The starting design was a 121-residue nanobody modelled against a PRC-barrel domain-containing protein from Bacillota. No binding measurements lie behind this account, and every structure and outcome is a prediction. Residues are numbered sequentially along each chain, not by an antibody scheme.

Target sequence: MSMRFTQLQCKEVICVSDGRRLGFVTDVQVEIPSGNVCAIVVPCPARFPGGFGRRDDFIIPWNCIKRIGPDIVLVEAKPDDCRVPRGKPGLPR

Starting design: EVQLVESGGGLVQPGGSLRLSCAASGRTSSTYMLGWFRQAPGKGRELVASIYIKSNTIYYPDSVEGRFTISRDNAKRMVYLQMNSLRAEDTAVYYCAAFVDLPGGREKDYWGQGTQVTVSS

This is the structural model for those sequences.
Amino acid sequence: MSMRFTQLQCKEVICVSDGRRLGFVTDVQVEIPSGNVCAIVVPCPARFPGGFGRRDDFIIPWNCIKRIGPDIVLVEAKPDDCRVPRGKPGLPR
Amino acid sequence: EVQLVESGGGLVQPGGSLRLSCAASGRTSSTYMLGWFRQAPGKGRELVASIYIKSNTIYYPDSVEGRFTISRDNAKRMVYLQMNSLRAEDTAVYYCAAFVDLPGGREKDYWGQGTQVTVSS
């Protein structure tokens, strides 16, 4: 089964353990040279009103995905462990 | 603002069945996900079933898939967990949970007090 990336972008990411809504997928990480998708990228909200300060992303390893439904992606992860500065590839798992 | 009361727990033999019920009251209209969790003695709480309300998307972890079924009756404000083919390792306190949107983009989770399920010969 395959899915276009734009279909993935329509889905809300939620942690299964606590119901925390992380937001929507905006990007993926692809492993080179295999071409495998190894992570999904979800923007973190700005820490301060008005968008001041650094922007981070959640980089969630693909193996943390537990279910992909029609409007949702369920993950098992500690979101703060997946947080990285925007534009960085994130930590390897 | 949401109150959850579980019932239906008890002692059952391996291979047996139980149906858990969860009665919800209070302000339930902004619930985006409902779930059943369990906690065995000395272990952390783990998800056993969930429903994402918008699309009615249901998830079960591998340990219970095919044996447990979550359902709901919106008119009665009830959530159910049908547990079949029970095993000793299913012994735990089972909790119903509701995950709710609050004004200002905040989120809150509500939990019942739990119902004991014991699977023993």

The nanobody laid CDR2 across a largely hydrophobic patch formed by the target's Ile14, Val16, Ile72 and Leu74, while CDR1 and CDR3 met the target loop running from Asp18 to Arg21. In the binder's framework, Leu47 touched target Val16 and Glu65 formed a salt bridge with target Arg67. Each step was made on the running best, initially this design, and its substitutions were carried forward only if the variant scored above it.

Step 1 introduced Tyr59Asp in CDR2, where the tyrosine lay against the target's Val16, Lys66, Arg67 and Leu74. The variant underperformed in silico and could not be placed reliably on the target. Despite the basic residues nearby, a short carboxylate was probably a poor substitute for a ring covering nonpolar surface.

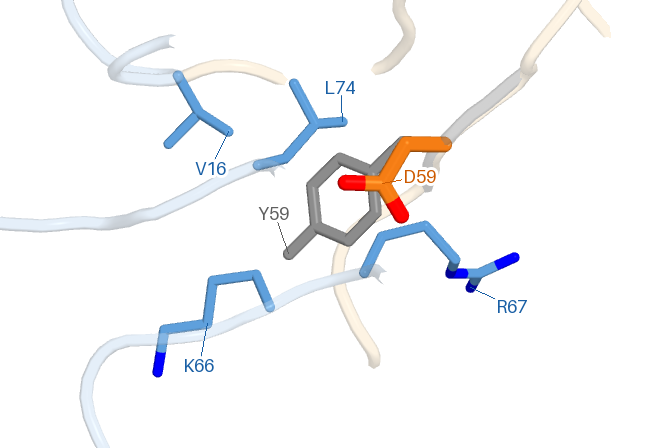
Tyr59Asp is overlaid on the earlier pose, with the old side chain gray, the new one orange, and target Val16, Lys66, Arg67 and Leu74 blue. The close-ups each come from a single predicted structure, whose polar contacts are dashed; some don't hold up in repeat predictions, and the text doesn't count them.

Step 2, Tyr52Arg, replaced a CDR2 tyrosine that hydrogen-bonded to target Glu12 and touched Ile14, Asp71 and Ile72. The predicted effect was negative, and no dependable binding mode emerged. Arginine could in principle pair with the acidic residues, but it presumably suited the isoleucines less well than a ring did.

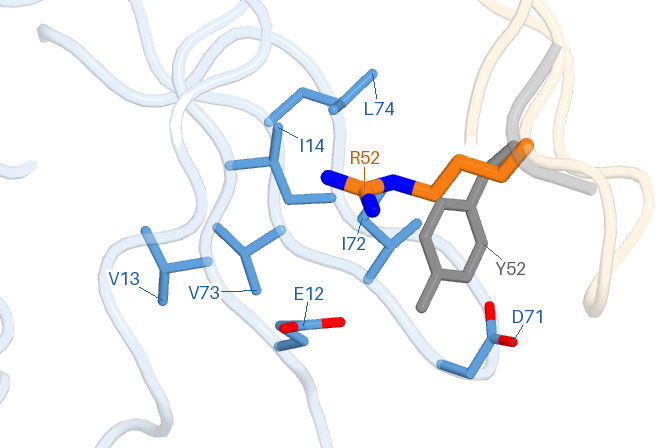
Tyr52Arg is superimposed on the earlier pose near target Glu12, Ile14, Asp71 and Ile72.

In step 3, Thr57Asn altered a CDR2 residue resting on target Ile72. This design scored below the running best, and its placement was uncertain. Asparagine is more polar and lacks threonine's branched, methyl-bearing shape, which may have mattered beside an isoleucine.

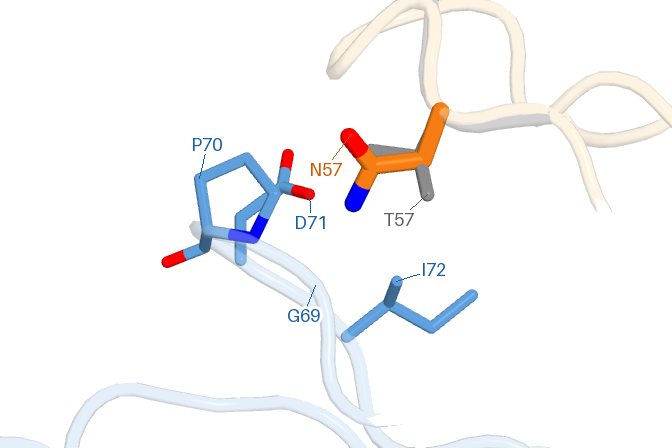
Thr57Asn is laid onto the earlier pose beside target Pro70, Asp71 and Ile72.

Step 4 made Tyr32Arg in CDR1, where the tyrosine contacted target Ile14 and Arg21 and hydrogen-bonded to the backbone of Gly19. It underperformed in silico, leaving no trustworthy complex. Loss of the ring and hydroxyl, or a new positive charge near target Arg21, could have been responsible.

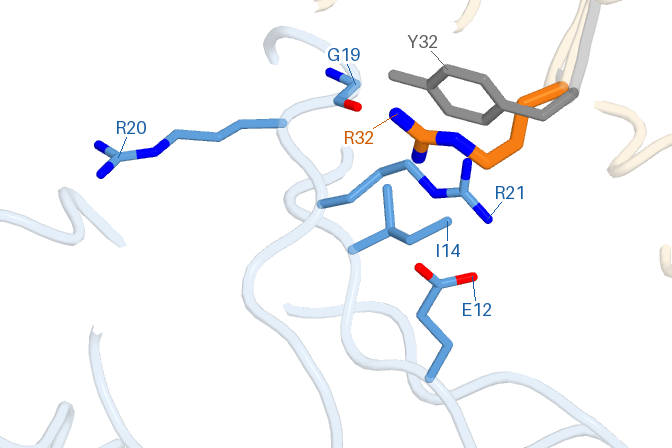
Tyr32Arg is overlaid on the earlier pose with target Ile14, Gly19 and Arg21.

Step 5 combined Tyr52Asn, Ile58Trp and Asp101Tyr. Binder Tyr52 linked target Glu12 with the hydrophobic patch, Ile58 in CDR2 only grazed target Arg67, and Asp101 in CDR3 formed a salt bridge with target Arg21. The predicted effect was negative, with no clear docking arrangement. Removing either the ring or the charge pair might have hurt, as might the bulk of tryptophan.

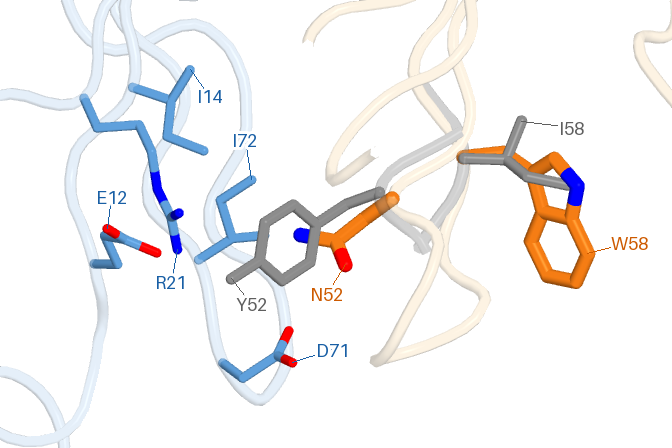
Tyr52Asn and Ile58Trp are superimposed on the earlier pose with target Glu12, Ile14, Arg21, Asp71 and Ile72.

Step 6 brought together Tyr52Asp, Ser55Trp and Phe99Tyr. Near Tyr52 and its isoleucine contacts, binder Ser55 made hydrogen bonds to target Asp71, while Phe99 in CDR3 lay over target Asp18 and Gly19. The variant scored below the running best and had no well-defined pose. An aspartate near target Glu12 and Asp71 was plausibly repelled, although the individual effects could not be separated.

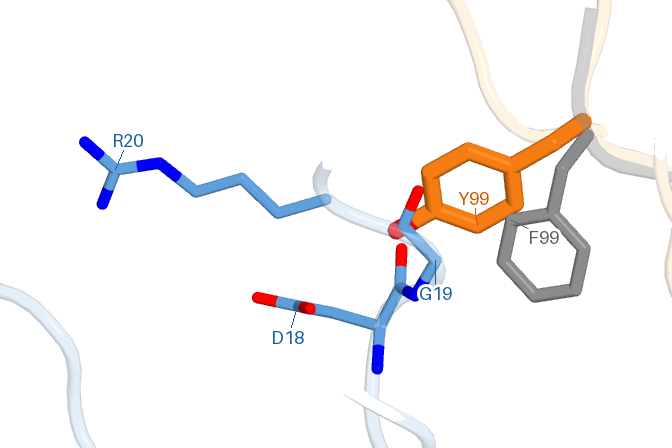
Phe99Tyr is laid onto the earlier pose beside target Asp18, Gly19 and Arg20.

Step 7, Asp109Met, changed a CDR3 residue that had no persistent contact with the target. The variant outperformed the starting design in silico and became the running best. Met109 now lay against target Asp18, and framework Phe37 gained a contact with target Ser17. Methionine probably helped by supplying a longer packing surface while removing a negative charge near an acidic residue.

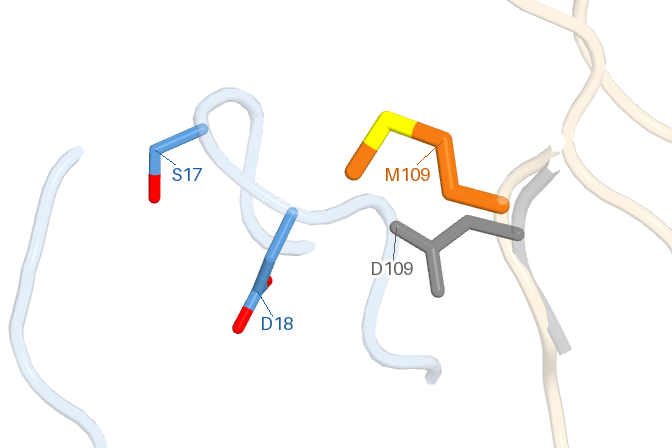
Asp109Met is shown with target Ser17 and Asp18.

In step 8, Met33Ile replaced a CDR1 methionine that touched target Ile14 in the new running best. The predicted effect was strongly negative, and the binder's position became uncertain. Since both side chains are hydrophobic, shape was the likelier cause, as a β-branched residue may not fit where a flexible, unbranched one did.

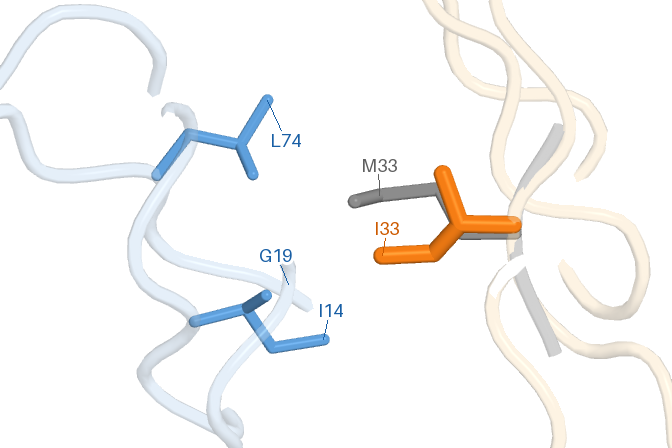
Met33Ile is overlaid on the earlier pose near target Ile14, Gly19 and Leu74.

Step 9 made Tyr52Lys, Ile58Leu and Tyr59Arg in CDR2. The tyrosines covered the hydrophobic patch, and Ile58 by then formed a backbone hydrogen bond with target Arg67. The design scored far below the running best and yielded no credible complex. Exchanging both rings for cations near target Lys66 and Arg67 probably cost packing and added repulsion, though no substitution was isolated.

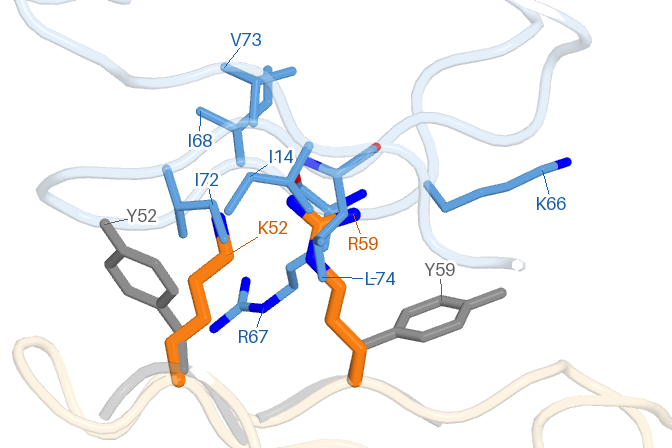
Tyr52Lys and Tyr59Arg are superimposed on the earlier pose with target Ile14, Lys66, Arg67, Ile72 and Leu74.

Step 10, Ser55Ile, replaced the CDR2 serine that hydrogen-bonded to target Asp71. It underperformed by a wide margin in silico, with no reliable placement. Isoleucine has no hydroxyl to offer the carboxylate, and its bulk may also have crowded the target loop.

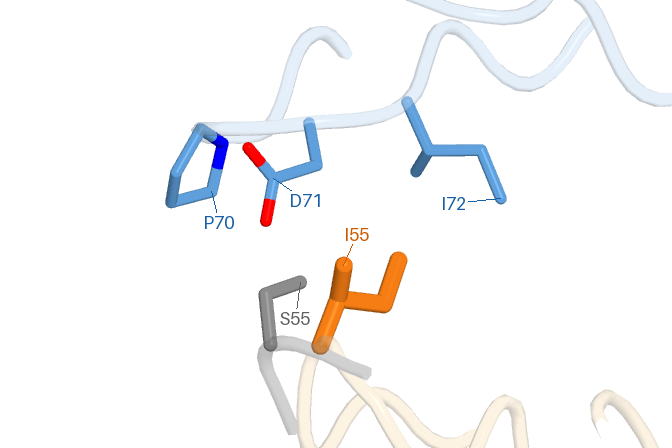
Ser55Ile is shown beside target Pro70, Asp71 and Ile72.

Step 11 introduced Phe99Arg, at the CDR3 ring that covered target Asp18 and Gly19. The predicted effect was positive, and Arg99 was carried forward with Met109. The arginine still touched Gly19 and added a hydrogen bond to the backbone of Asp18, which probably suited this polar loop better than a phenyl ring. Elsewhere, binder Tyr52 reached target Leu74 and binder Ser55 reached target Pro70, while the binder's Tyr32 and Met33 lost target Ile14 and its Phe37 lost target Ser17.

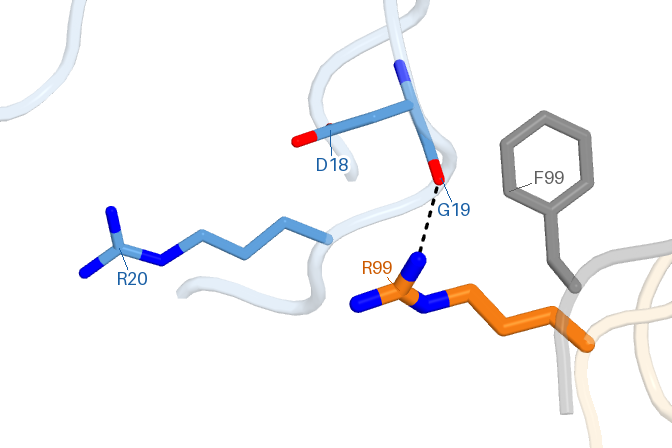
Phe99Arg is shown with target Asp18, Gly19 and Arg20.

In step 12, Ile58Thr altered the CDR2 residue that held target Arg67 through a backbone hydrogen bond. The variant scored about level with the running best and was not retained. Thr58 kept that bond and added another to Arg67, and binder Glu107 formed a salt bridge with target Arg21. These added contacts did not explain the unchanged result.

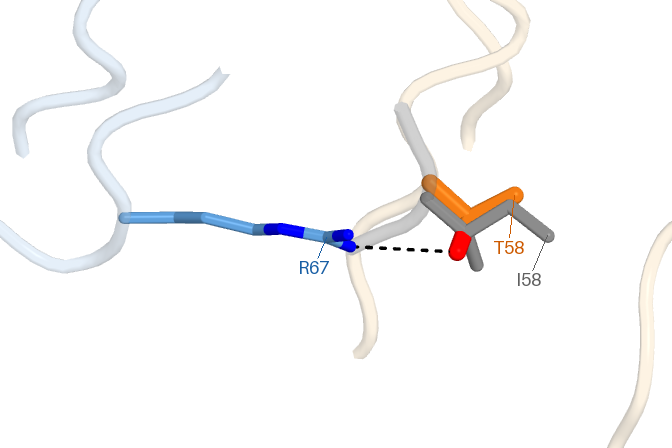
Ile58Thr is shown next to target Arg67.

Step 13 combined Tyr32Phe, Tyr52Phe and Asp101Glu. Binder Tyr32 bonded to the target's Gly19 backbone and touched its Arg21, Tyr52 lay against target Ile14, Gly19, Ile72 and Leu74, and Asp101 paired with target Arg21. The predicted effect was strongly negative. Most ring packing and the salt bridge survived, and binder Phe37, Leu47 and Glu107 even gained contacts, but neither phenylalanine engaged Gly19. The hydroxyls may therefore have mattered, although the longer glutamate could also have contributed.

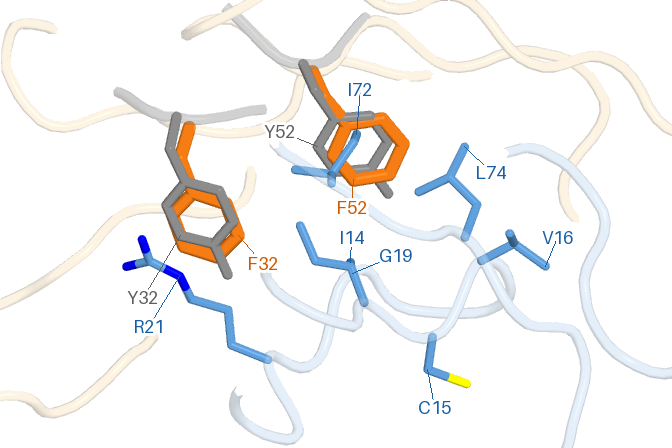
Tyr52Phe and Tyr32Phe are shown with target Ile14, Gly19, Arg21, Ile72 and Leu74.

Step 14, Tyr52Thr, changed only the CDR2 tyrosine set among target Ile14, Gly19, Ile72 and Leu74. The design scored far below the running best and could not be positioned with confidence. Threonine was probably too short to span the surface covered by the ring.

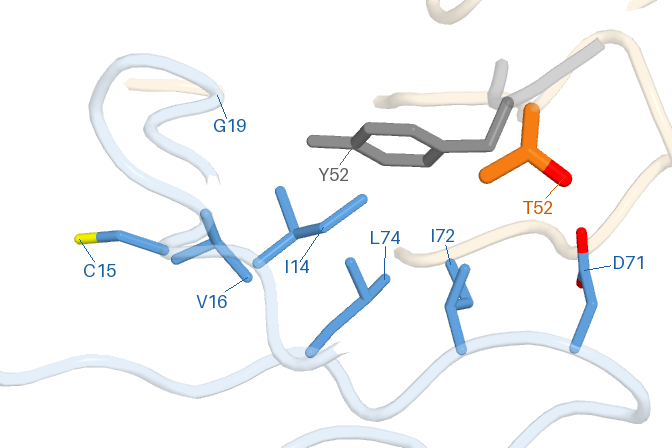
Tyr52Thr is shown among target Ile14, Gly19, Ile72 and Leu74.

Step 15 made Tyr32His, Tyr59Ser and Met109Gln, at residues that respectively met the target's Gly19 and Arg21, its Val16, Lys66 and Leu74, and its Asp18. The variant underperformed heavily in silico, and its binding mode was unresolved. Each replacement was smaller or more polar, suggesting lost packing, though the share of each was unknown.

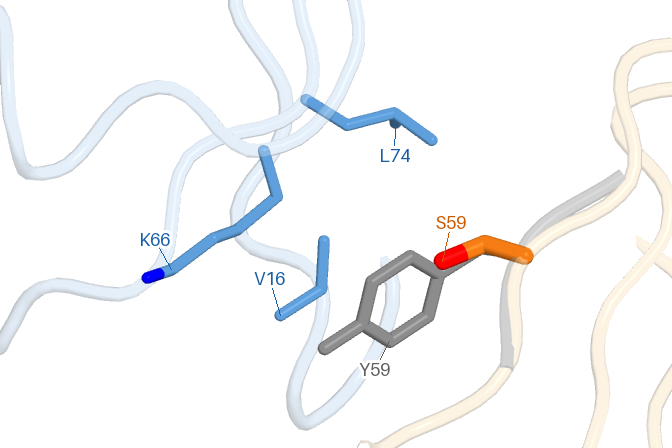
Tyr59Ser is laid onto the earlier pose with target Val16, Lys66 and Leu74.

Step 16 joined Thr57Val, Ile58Thr and Glu107Ser. Binder Thr57 touched target Arg67 and Ile72, Ile58 had its backbone bond to target Arg67, and Glu107 in CDR3 only brushed target Gly19 and Arg21. The design outperformed the running best in silico, and all three substitutions were kept. Val57 preserved the threonine's contacts, Thr58 added a hydrogen bond to Arg67, and Ser107 made no lasting contact. Because Ile58Thr alone had been neutral, the gain plausibly involved a more hydrophobic residue beside Ile72, the removal of Glu107, or the combination.

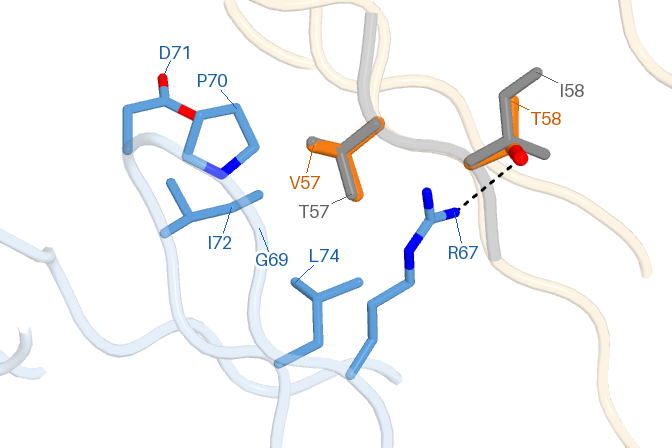
Thr57Val and Ile58Thr are shown with target Arg67, Ile72 and neighbouring residues.

Step 17 comprised Val57Ser, Tyr59Gly and Asp101Arg. The valine rested on target Arg67 and Ile72, the tyrosine on Val16, Lys66 and Leu74, and the aspartate paired with Arg21. The predicted effect was strongly negative, and no convincing pose remained. Stripping nonpolar surface from CDR2 and setting an arginine opposite target Arg21 were both plausible causes.

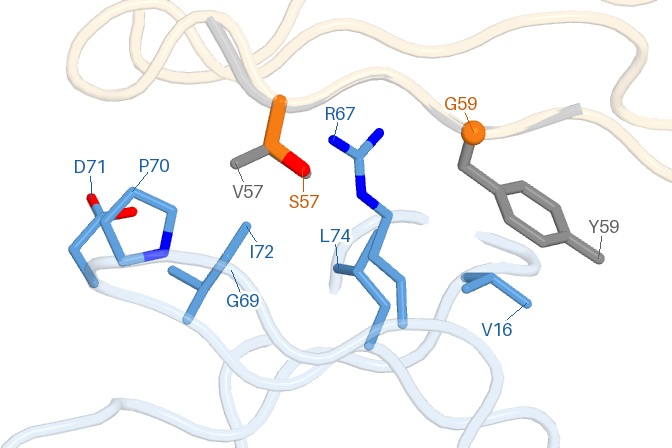
Val57Ser and Tyr59Gly are overlaid on the earlier pose near target Val16, Arg67, Ile72 and Leu74.

In step 18, Ser55Gly removed the side chain of a CDR2 residue that touched target Pro70 and hydrogen-bonded to Asp71. The variant scored below the running best. Gly55 made no stable contact, although binder Tyr52 regained one with target Gly19. Together with Ser55Ile, this suggested that the position called for a small hydrogen-bonding side chain.

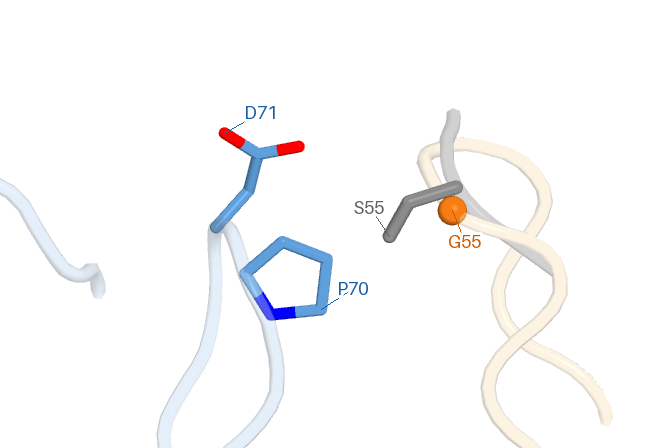
Ser55Gly is shown beside target Pro70 and Asp71.

The best design overall was that of step 16, carrying Thr57Val, Ile58Thr, Phe99Arg, Glu107Ser and Asp109Met. It scored far above the starting design, and its interface was predicted with confidence.

Final design: EVQLVESGGGLVQPGGSLRLSCAASGRTSSTYMLGWFRQAPGKGRELVASIYIKSNVTYYPDSVEGRFTISRDNAKRMVYLQMNSLRAEDTAVYYCAARVDLPGGRSKMYWGQGTQVTVSS

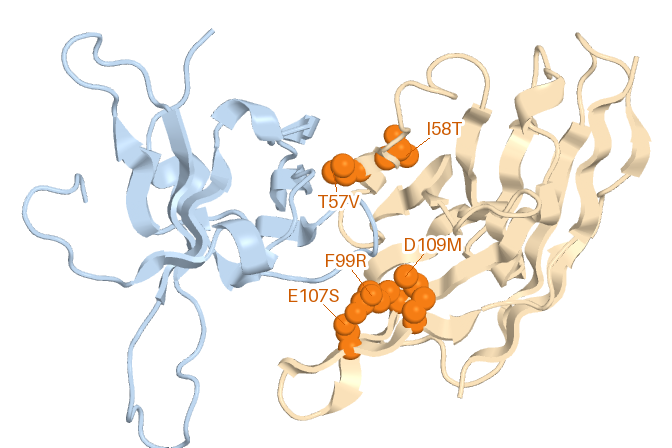
The whole final complex is shown with the target pale blue, the binder pale orange, and the side chains that differ from the start as orange spheres.

Taken together, the predictions favored a binder that covered the target's hydrophobic patch with Tyr52 and Tyr59 and placed a compact, branched residue such as Val57 against target Ile72. Around this core they favored well-matched polar contacts, from binder Ser55 to target Asp71, from position 58 to target Arg67, and from Tyr32 and Arg99 to the backbone of target Gly19 and Asp18 respectively. Methionine was preferred to aspartate at position 109, beside target Asp18. Binder Asp101 kept its salt bridge to target Arg21, although it was never varied alone. The predictions argued against charged or small replacements for the interface tyrosines, isoleucine or glycine at position 55, asparagine at 57 and isoleucine at 33, and extra contacts did not by themselves ensure better predicted binding.